Antibody Fv variants against a general stress protein domain

The starting design is an antibody Fv that has no settled position on its target, the FMN-binding split barrel domain-containing general stress protein from Actinomycetes. Every structure and binding outcome here is a computational estimate, and none has been measured.

Target sequence, which may cover just one domain: MDKHTTPAEHAANLDDLIKGQRFVMFTTRDADGALTSRPMTIAEREESVFRFITQGDNDVSTQSDGQQVNLSLMDGSAYVSMSGTGRVERDTAKKRELWNRIQEAYAGDAEDPANVILEVNVNTAEYWDGGSQVATLIGLAKAAVTGERPDQGEHGTVQL

Starting design: VH: QVQLVQSGAEVKKPGASVKVSCKASGYTSTLNLVNWMRQAPGQGLEWMGWIVAKDNSTTYADKFQGRVTFTLDTSISTAYMELSRLRSDDTAVYYCARPMPEIGLVLQYWGQGTLVTVSS VL: DVVMTQSPLSLPVTLGQPASISCRSSQSLLDRNGFNFLHWYLQKPGQSPQLLIYLASNRASGVPDRFSGSGSGTDFTLKISRVEAEDVGVYYCMQVFELPYTFGQGTKLEIK

The two are predicted to dock like this:
């Protein structure tokens, strides 16, 4: 029973996997070029933009600002990998807006200059379900798909 | 770096109450989620509960329900823990702690502790 | 309540040698997203507890890389690859999976 999954259906499937998730593994490149990861609470997701609350002087902030980063997560047997560009937002008015929208009790104080918003604008996502890669999406807001269903483990991910 | 500074040591008689303060200092900051723990002499750590700054909701460990009250004064960035009907086994060092901004379940910032001694 | 059991309770170690501390929970601390809700703290003599490891394996800021955490579900391990004099104190694991949050009994690390 073959129905070709549309780009919009892949985006919806990806949204279902991400929806309700509290944490991602957040991967950055350090000064030595090594990739390091730590868990980060998702403060807010708006389409392809993921927002995190953190401190501006820590490794994740300094390694993310203007840099490529990766966010990954799992849900049961499904896995998601998202690539994007990080940006540190320090503006107090924008911090107040976010603090007013989020429900997390640990959000801290928007007025504290040590607290920053770390935004990740995701441009590419891949997901696997049941151990097989299902799709690669480029431009999550546009729901573009470039991957094919894996055939016996010989298919790869297309990246732009 | 946020510093949590607690009120000084107290000596109380059984049946009295004690109120311990915990003030955030270093940078201007509003309290977010304040946890309270205690440690009896020579013993391990025990979680007492928390208070949420956003809505003042409280959660108390069952052992302390009915005897403990957490409050906040956000205008001075200070949390309070009041324990009533004190017993000798309430002798302990009491700590406040706040989470790291990234993960609210991870207590990174601790006060220096307040010794409360309950003796007849 | 989740019971946290540490082993050993007393750990004399020669300077420069490795140390390993076990923490076992009475129920799984692993959530559906693959995170283990277990932290490690060090309480140096006369000090407040300080965070070493969070979510089983992530070093807190400023913690030397000789400290590492591992394990999943009900069994967790804190390792120190080479013990230094400043590592003396009592180590606690803490679960934050289910209320009330609970600590292990502590492991006192001493230089012998």

Numbering runs sequentially along each chain, without an antibody scheme. Each variant is compared with the parent sequence, the best design up to that point.

1. Heavy E102Q replaces a carboxylate in CDR-H3 with a neutral amide of similar size. With the Fv unplaced, the glutamate has no assignable partners. Predicted binding is weaker, and the parent sequence stays. The variant cannot be placed reliably either, so contacts offer no explanation, though the result suggests that the acidic group matters.

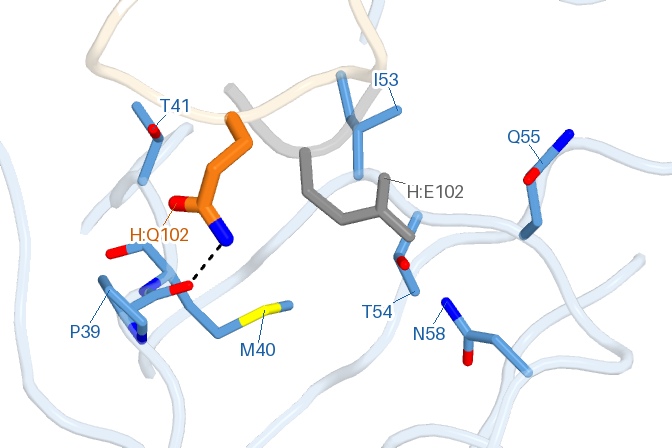
Heavy E102Q with target Pro39 to Thr41, Ile53 to Gln55 and Asn58, showing the old side chain in gray, the new one in orange and target residues in blue. Here and below, any dashes link polar atoms that lie close in one sampled model; a bond that most other predictions lack is treated as absent in the text.

2. Heavy S29F puts an aromatic ring in CDR-H1, in place of a serine whose contacts are likewise undefined. Predicted affinity is higher, and the change enters the parent sequence. The Fv now has an interpretable pose, yet the phenylalanine makes no consistent contact with the target. Its effect may be indirect, perhaps through the shape of the loop.

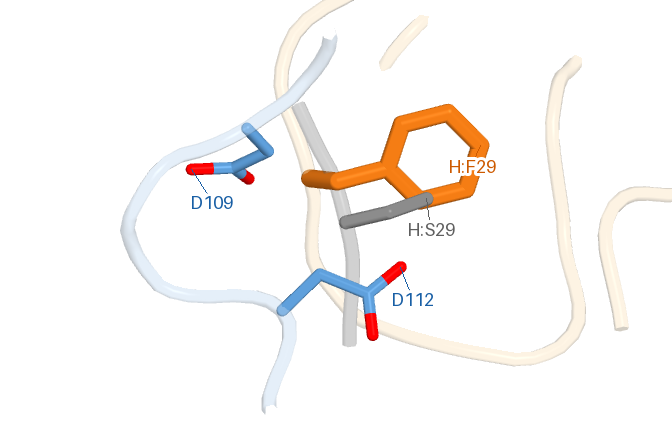
Heavy S29F with target Asp109 and Asp112.

3. Light N33Q lengthens a CDR-L1 amide by one methylene. The asparagine hydrogen bonds to target Gln21 and the backbone of target Met74. The variant has stronger predicted binding and is carried forward. Glutamine keeps the bond to target Gln21, lies against that residue, and trades Met74 for the target backbone at Arg22 and Phe23. Heavy Tyr109 also gains a hydrogen bond to target Gln55. The extra reach probably suits the amide to this stretch of backbone.

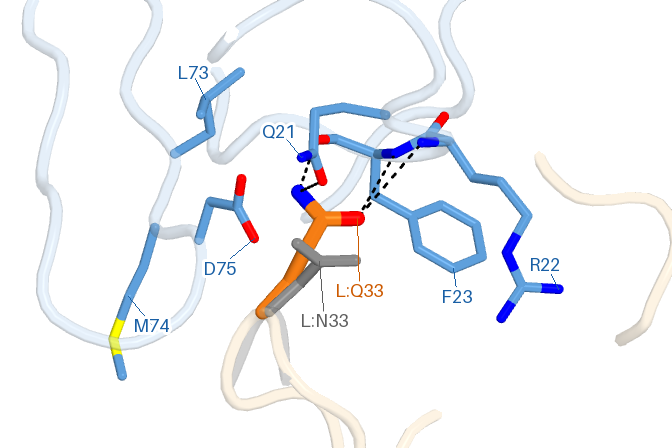
Light N33Q with target Gln21 to Phe23 and Leu73 to Asp75.

4. Heavy M100Y exchanges a flexible CDR-H3 side chain, which only grazes target Ala107, for a phenol ring. Predicted affinity is much lower, so methionine stays. The Fv loses its defined placement. One possibility is that the rigid ring does not fit where methionine does and distorts the loop.

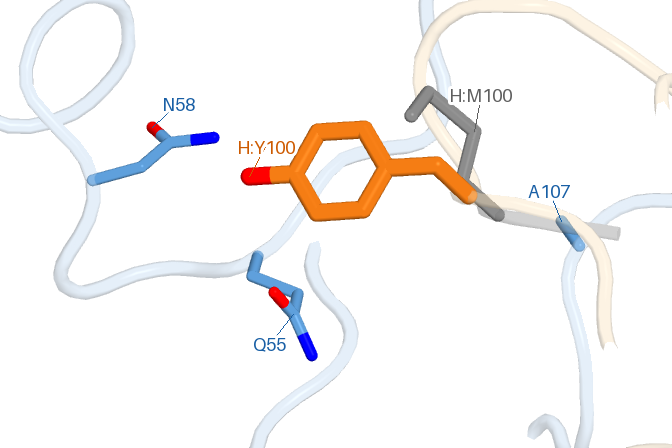
Heavy M100Y with target Gln55, Asn58 and Ala107.

5. Heavy E102T puts a short, branched alcohol in place of the glutamate. In the current parent sequence, that glutamate hydrogen bonds to target Thr54 and Asn58 and rests against Thr54, while its backbone bonds to target Thr41. Predicted binding is far weaker, and the change is dropped. No reliable pose emerges. Threonine probably cannot span the distance to those partners, and, like glutamine, it lacks the charge.

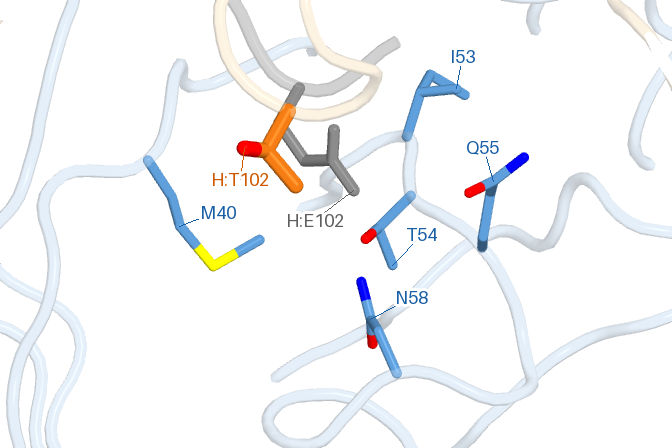
Heavy E102T with target Met40, Ile53 to Gln55 and Asn58.

6. Heavy M100G removes the side chain that brushes target Ala107. The result is lower predicted affinity, leaving the parent sequence as it is. Glycine just skims target Tyr106. Heavy Asn32 gains a hydrogen bond to the backbone of target Ala107 and heavy Ile103 meets target Met40, but heavy Pro101 and Tyr109 both lose hold of target Gln55. Since tyrosine also fares poorly here, methionine may serve mainly to support the conformation of CDR-H3.

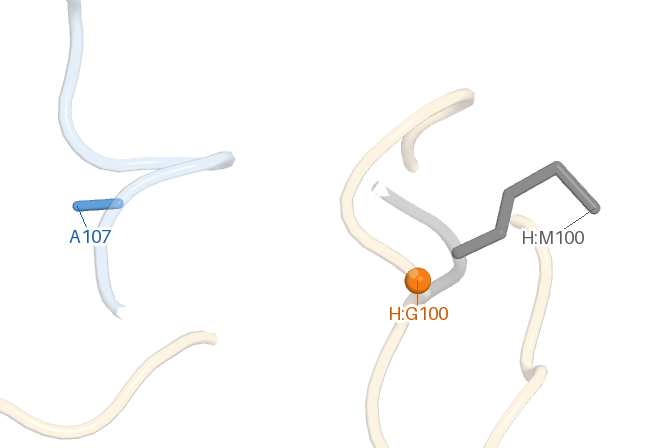
Heavy M100G with target Ala107.

7. Heavy I103V trims one carbon from a CDR-H3 residue lying against target Phe23 and Pro39. Binding is predicted to be weaker, and isoleucine is retained. Valine still meets target Phe23 but no longer reaches Pro39, so it likely covers too little of this nonpolar patch.

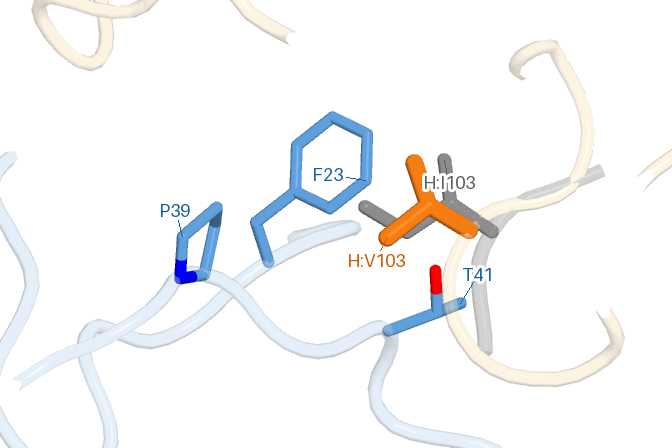
Heavy I103V with target Phe23, Pro39 and Thr41.

8. Light R32H replaces a CDR-L1 arginine that lies along target Asp75, forms a salt bridge with it, and shares a backbone hydrogen bond with target Gly76. Predicted affinity is much higher, making this the new parent sequence. Histidine keeps the backbone bond, gives up target Asp75, and takes over from light Gln33 in hydrogen bonding to target Gln21. Heavy Lys54 also gains a bond to the backbone of target Trp99. A compact polar ring may fit beside target Gln21 well enough to outweigh the salt bridge, an interaction often worth little when exposed to water.

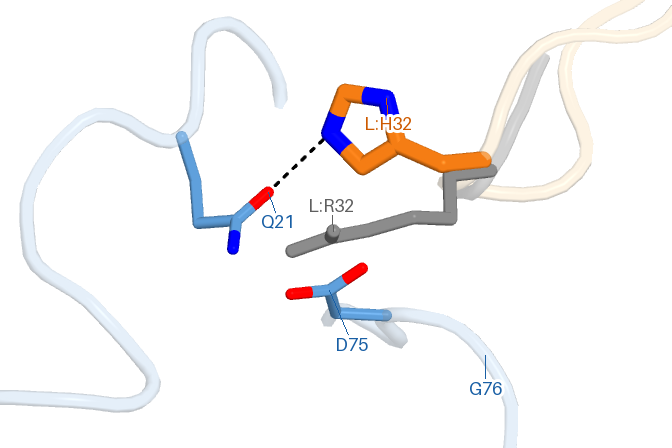
Light R32H with target Gln21, Asp75 and Gly76.

9. Light Y54R changes a framework tyrosine that rests on target Pro39. The variant shows much weaker predicted binding and is set aside. Its position on the target is uncertain. Aromatic rings pack well against proline, and arginine probably sacrifices that fit while bringing positive charge near target Arg38.

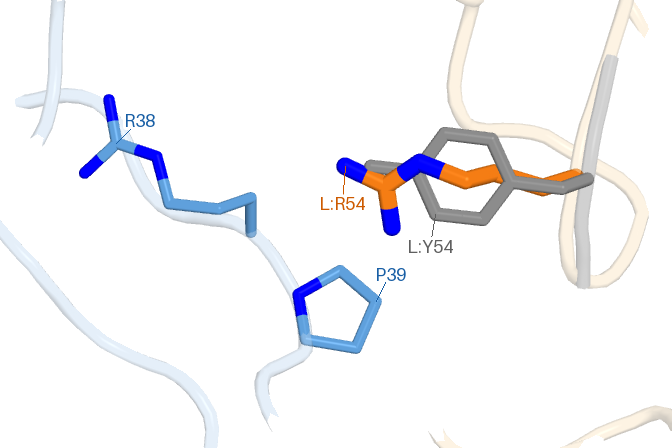
Light Y54R, overlaid on the pose of the parent sequence, with target Arg38 and Pro39.

10. Heavy G104A adds a methyl group where CDR-H3 makes only glancing contact with target Tyr106. Predicted affinity is essentially unchanged, and the parent sequence keeps glycine. Alanine does sit against target Tyr106, while heavy Thr28 bonds to target Asp112 and heavy Lys54 leans on target Trp99. The methyl seems tolerated, but the contacts do not explain why these additions bring no gain.

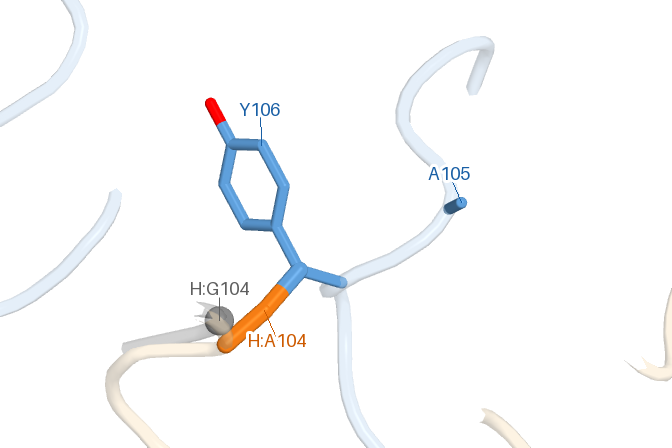
Heavy G104A with target Ala105 and Tyr106.

11. Light F35M substitutes a flexible thioether for a CDR-L1 ring nestled against target Phe23, Met25 and Pro39. Predicted binding comes out weaker, so phenylalanine remains. Methionine touches the same residues, and new packing appears between heavy Leu33 and target Ala105, and between light Gln33 and target Phe23. However, heavy Ile103 leaves target Phe23, and heavy Lys54 loses its bond to target Trp99. The flat ring probably fills the patch better and steadies the surrounding interface.

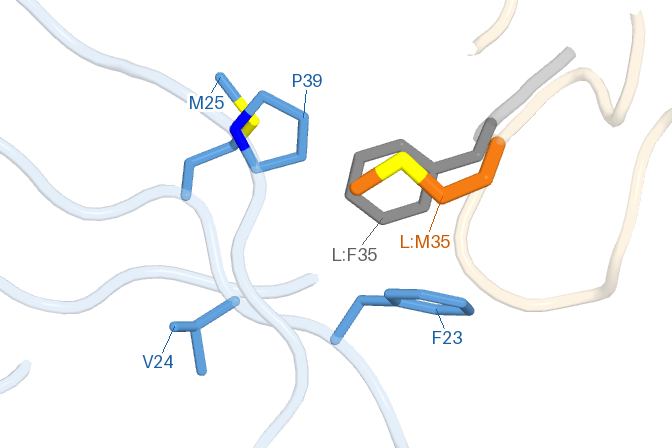
Light F35M with target Phe23, Val24, Met25 and Pro39.

12. Heavy E102M puts a long nonpolar side chain where glutamate bonds to target Thr54 and Asn58 and, through its backbone, Thr41. Predicted affinity is far lower, and the change is discarded. The Fv has no dependable pose. Taken with glutamine and threonine, this suggests that length alone is insufficient and that the site prefers a carboxylate as its hydrogen bond acceptor.

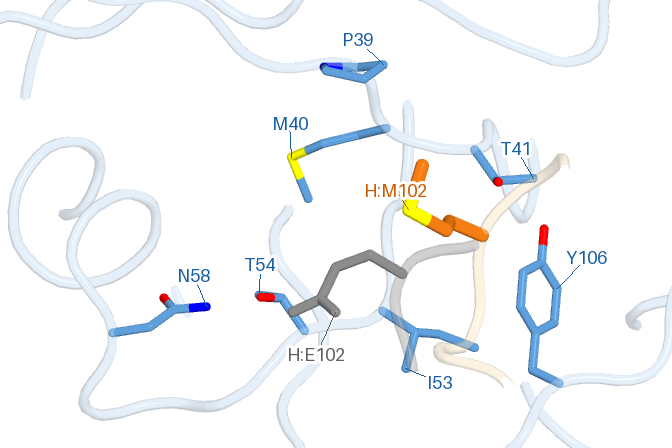
Heavy E102M, overlaid on the pose of the parent sequence, with target Pro39 to Thr41, Ile53, Thr54, Asn58 and Tyr106.

13. Light H32I swaps in a branched hydrocarbon for the histidine that bonds to target Gln21 and, backbone to backbone, Gly76. Much weaker predicted binding follows, and histidine is kept. Isoleucine preserves only the backbone bond, although light Gln33 regains its bond to target Gln21. Neither arginine nor isoleucine engages that glutamine, which points to histidine's shape and polarity as its likely advantage.

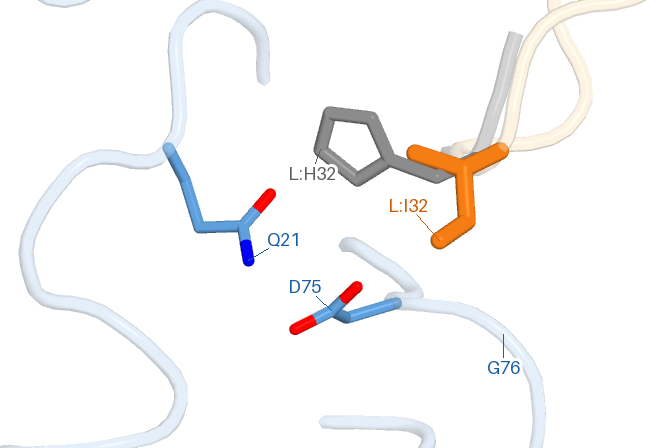
Light H32I with target Gln21, Asp75 and Gly76.

14. Light Q33Y introduces an aromatic ring where glutamine lies against target Gln21 and bonds to the backbone of target Arg22 and Phe23. Affinity is predicted to be much lower, and the parent sequence stands. The variant has no clear placement. Tyrosine is probably too bulky here and cannot reproduce the amide's paired donor and acceptor.

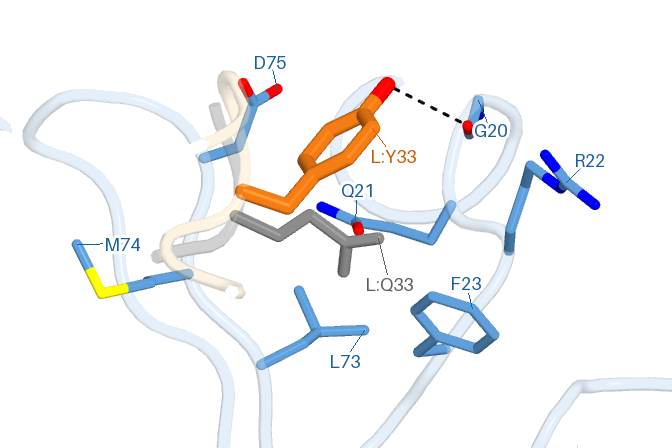
Light Q33Y with target Gly20 to Phe23 and Leu73 to Asp75.

The best design is heavy S29F + light R32H + light N33Q. Its predicted binding is far stronger than that of the start, and its interface is modelled with moderate confidence.

Final design: VH: QVQLVQSGAEVKKPGASVKVSCKASGYTFTLNLVNWMRQAPGQGLEWMGWIVAKDNSTTYADKFQGRVTFTLDTSISTAYMELSRLRSDDTAVYYCARPMPEIGLVLQYWGQGTLVTVSS VL: DVVMTQSPLSLPVTLGQPASISCRSSQSLLDHQGFNFLHWYLQKPGQSPQLLIYLASNRASGVPDRFSGSGSGTDFTLKISRVEAEDVGVYYCMQVFELPYTFGQGTKLEIK

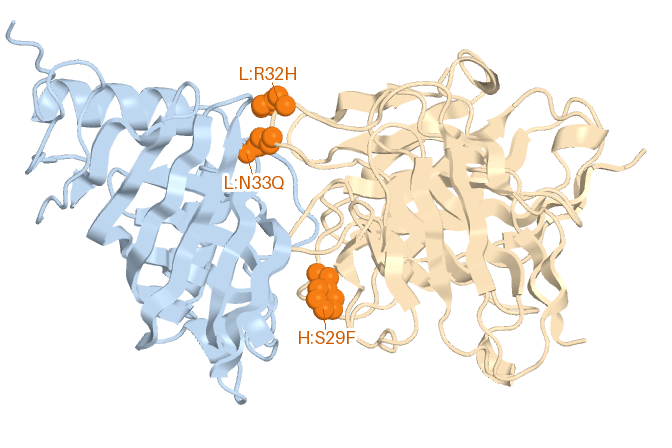
The final complex, with the target in pale blue, the Fv in pale orange and the side chains that differ from the start as orange spheres.

The predictions favor a binder that covers the nonpolar patch at target Phe23, Met25 and Pro39, using aromatic rings at light 35 and 54 and the full length of isoleucine at heavy 103. They also favor closely fitted polar groups: glutamate at heavy 102 for target Thr54 and Asn58, histidine at light 32 for target Gln21, and glutamine at light 33 for the backbone of target Arg22 and Phe23. Phenylalanine is preferred at heavy 29, which contacts target Asp109 in the final model, and methionine at heavy 100 despite its slight contact. The changes to avoid are those that remove the heavy 102 carboxylate, shrink or charge the residues over the patch, put bulky or greasy side chains at light 32 and 33, or greatly alter the size of heavy 100.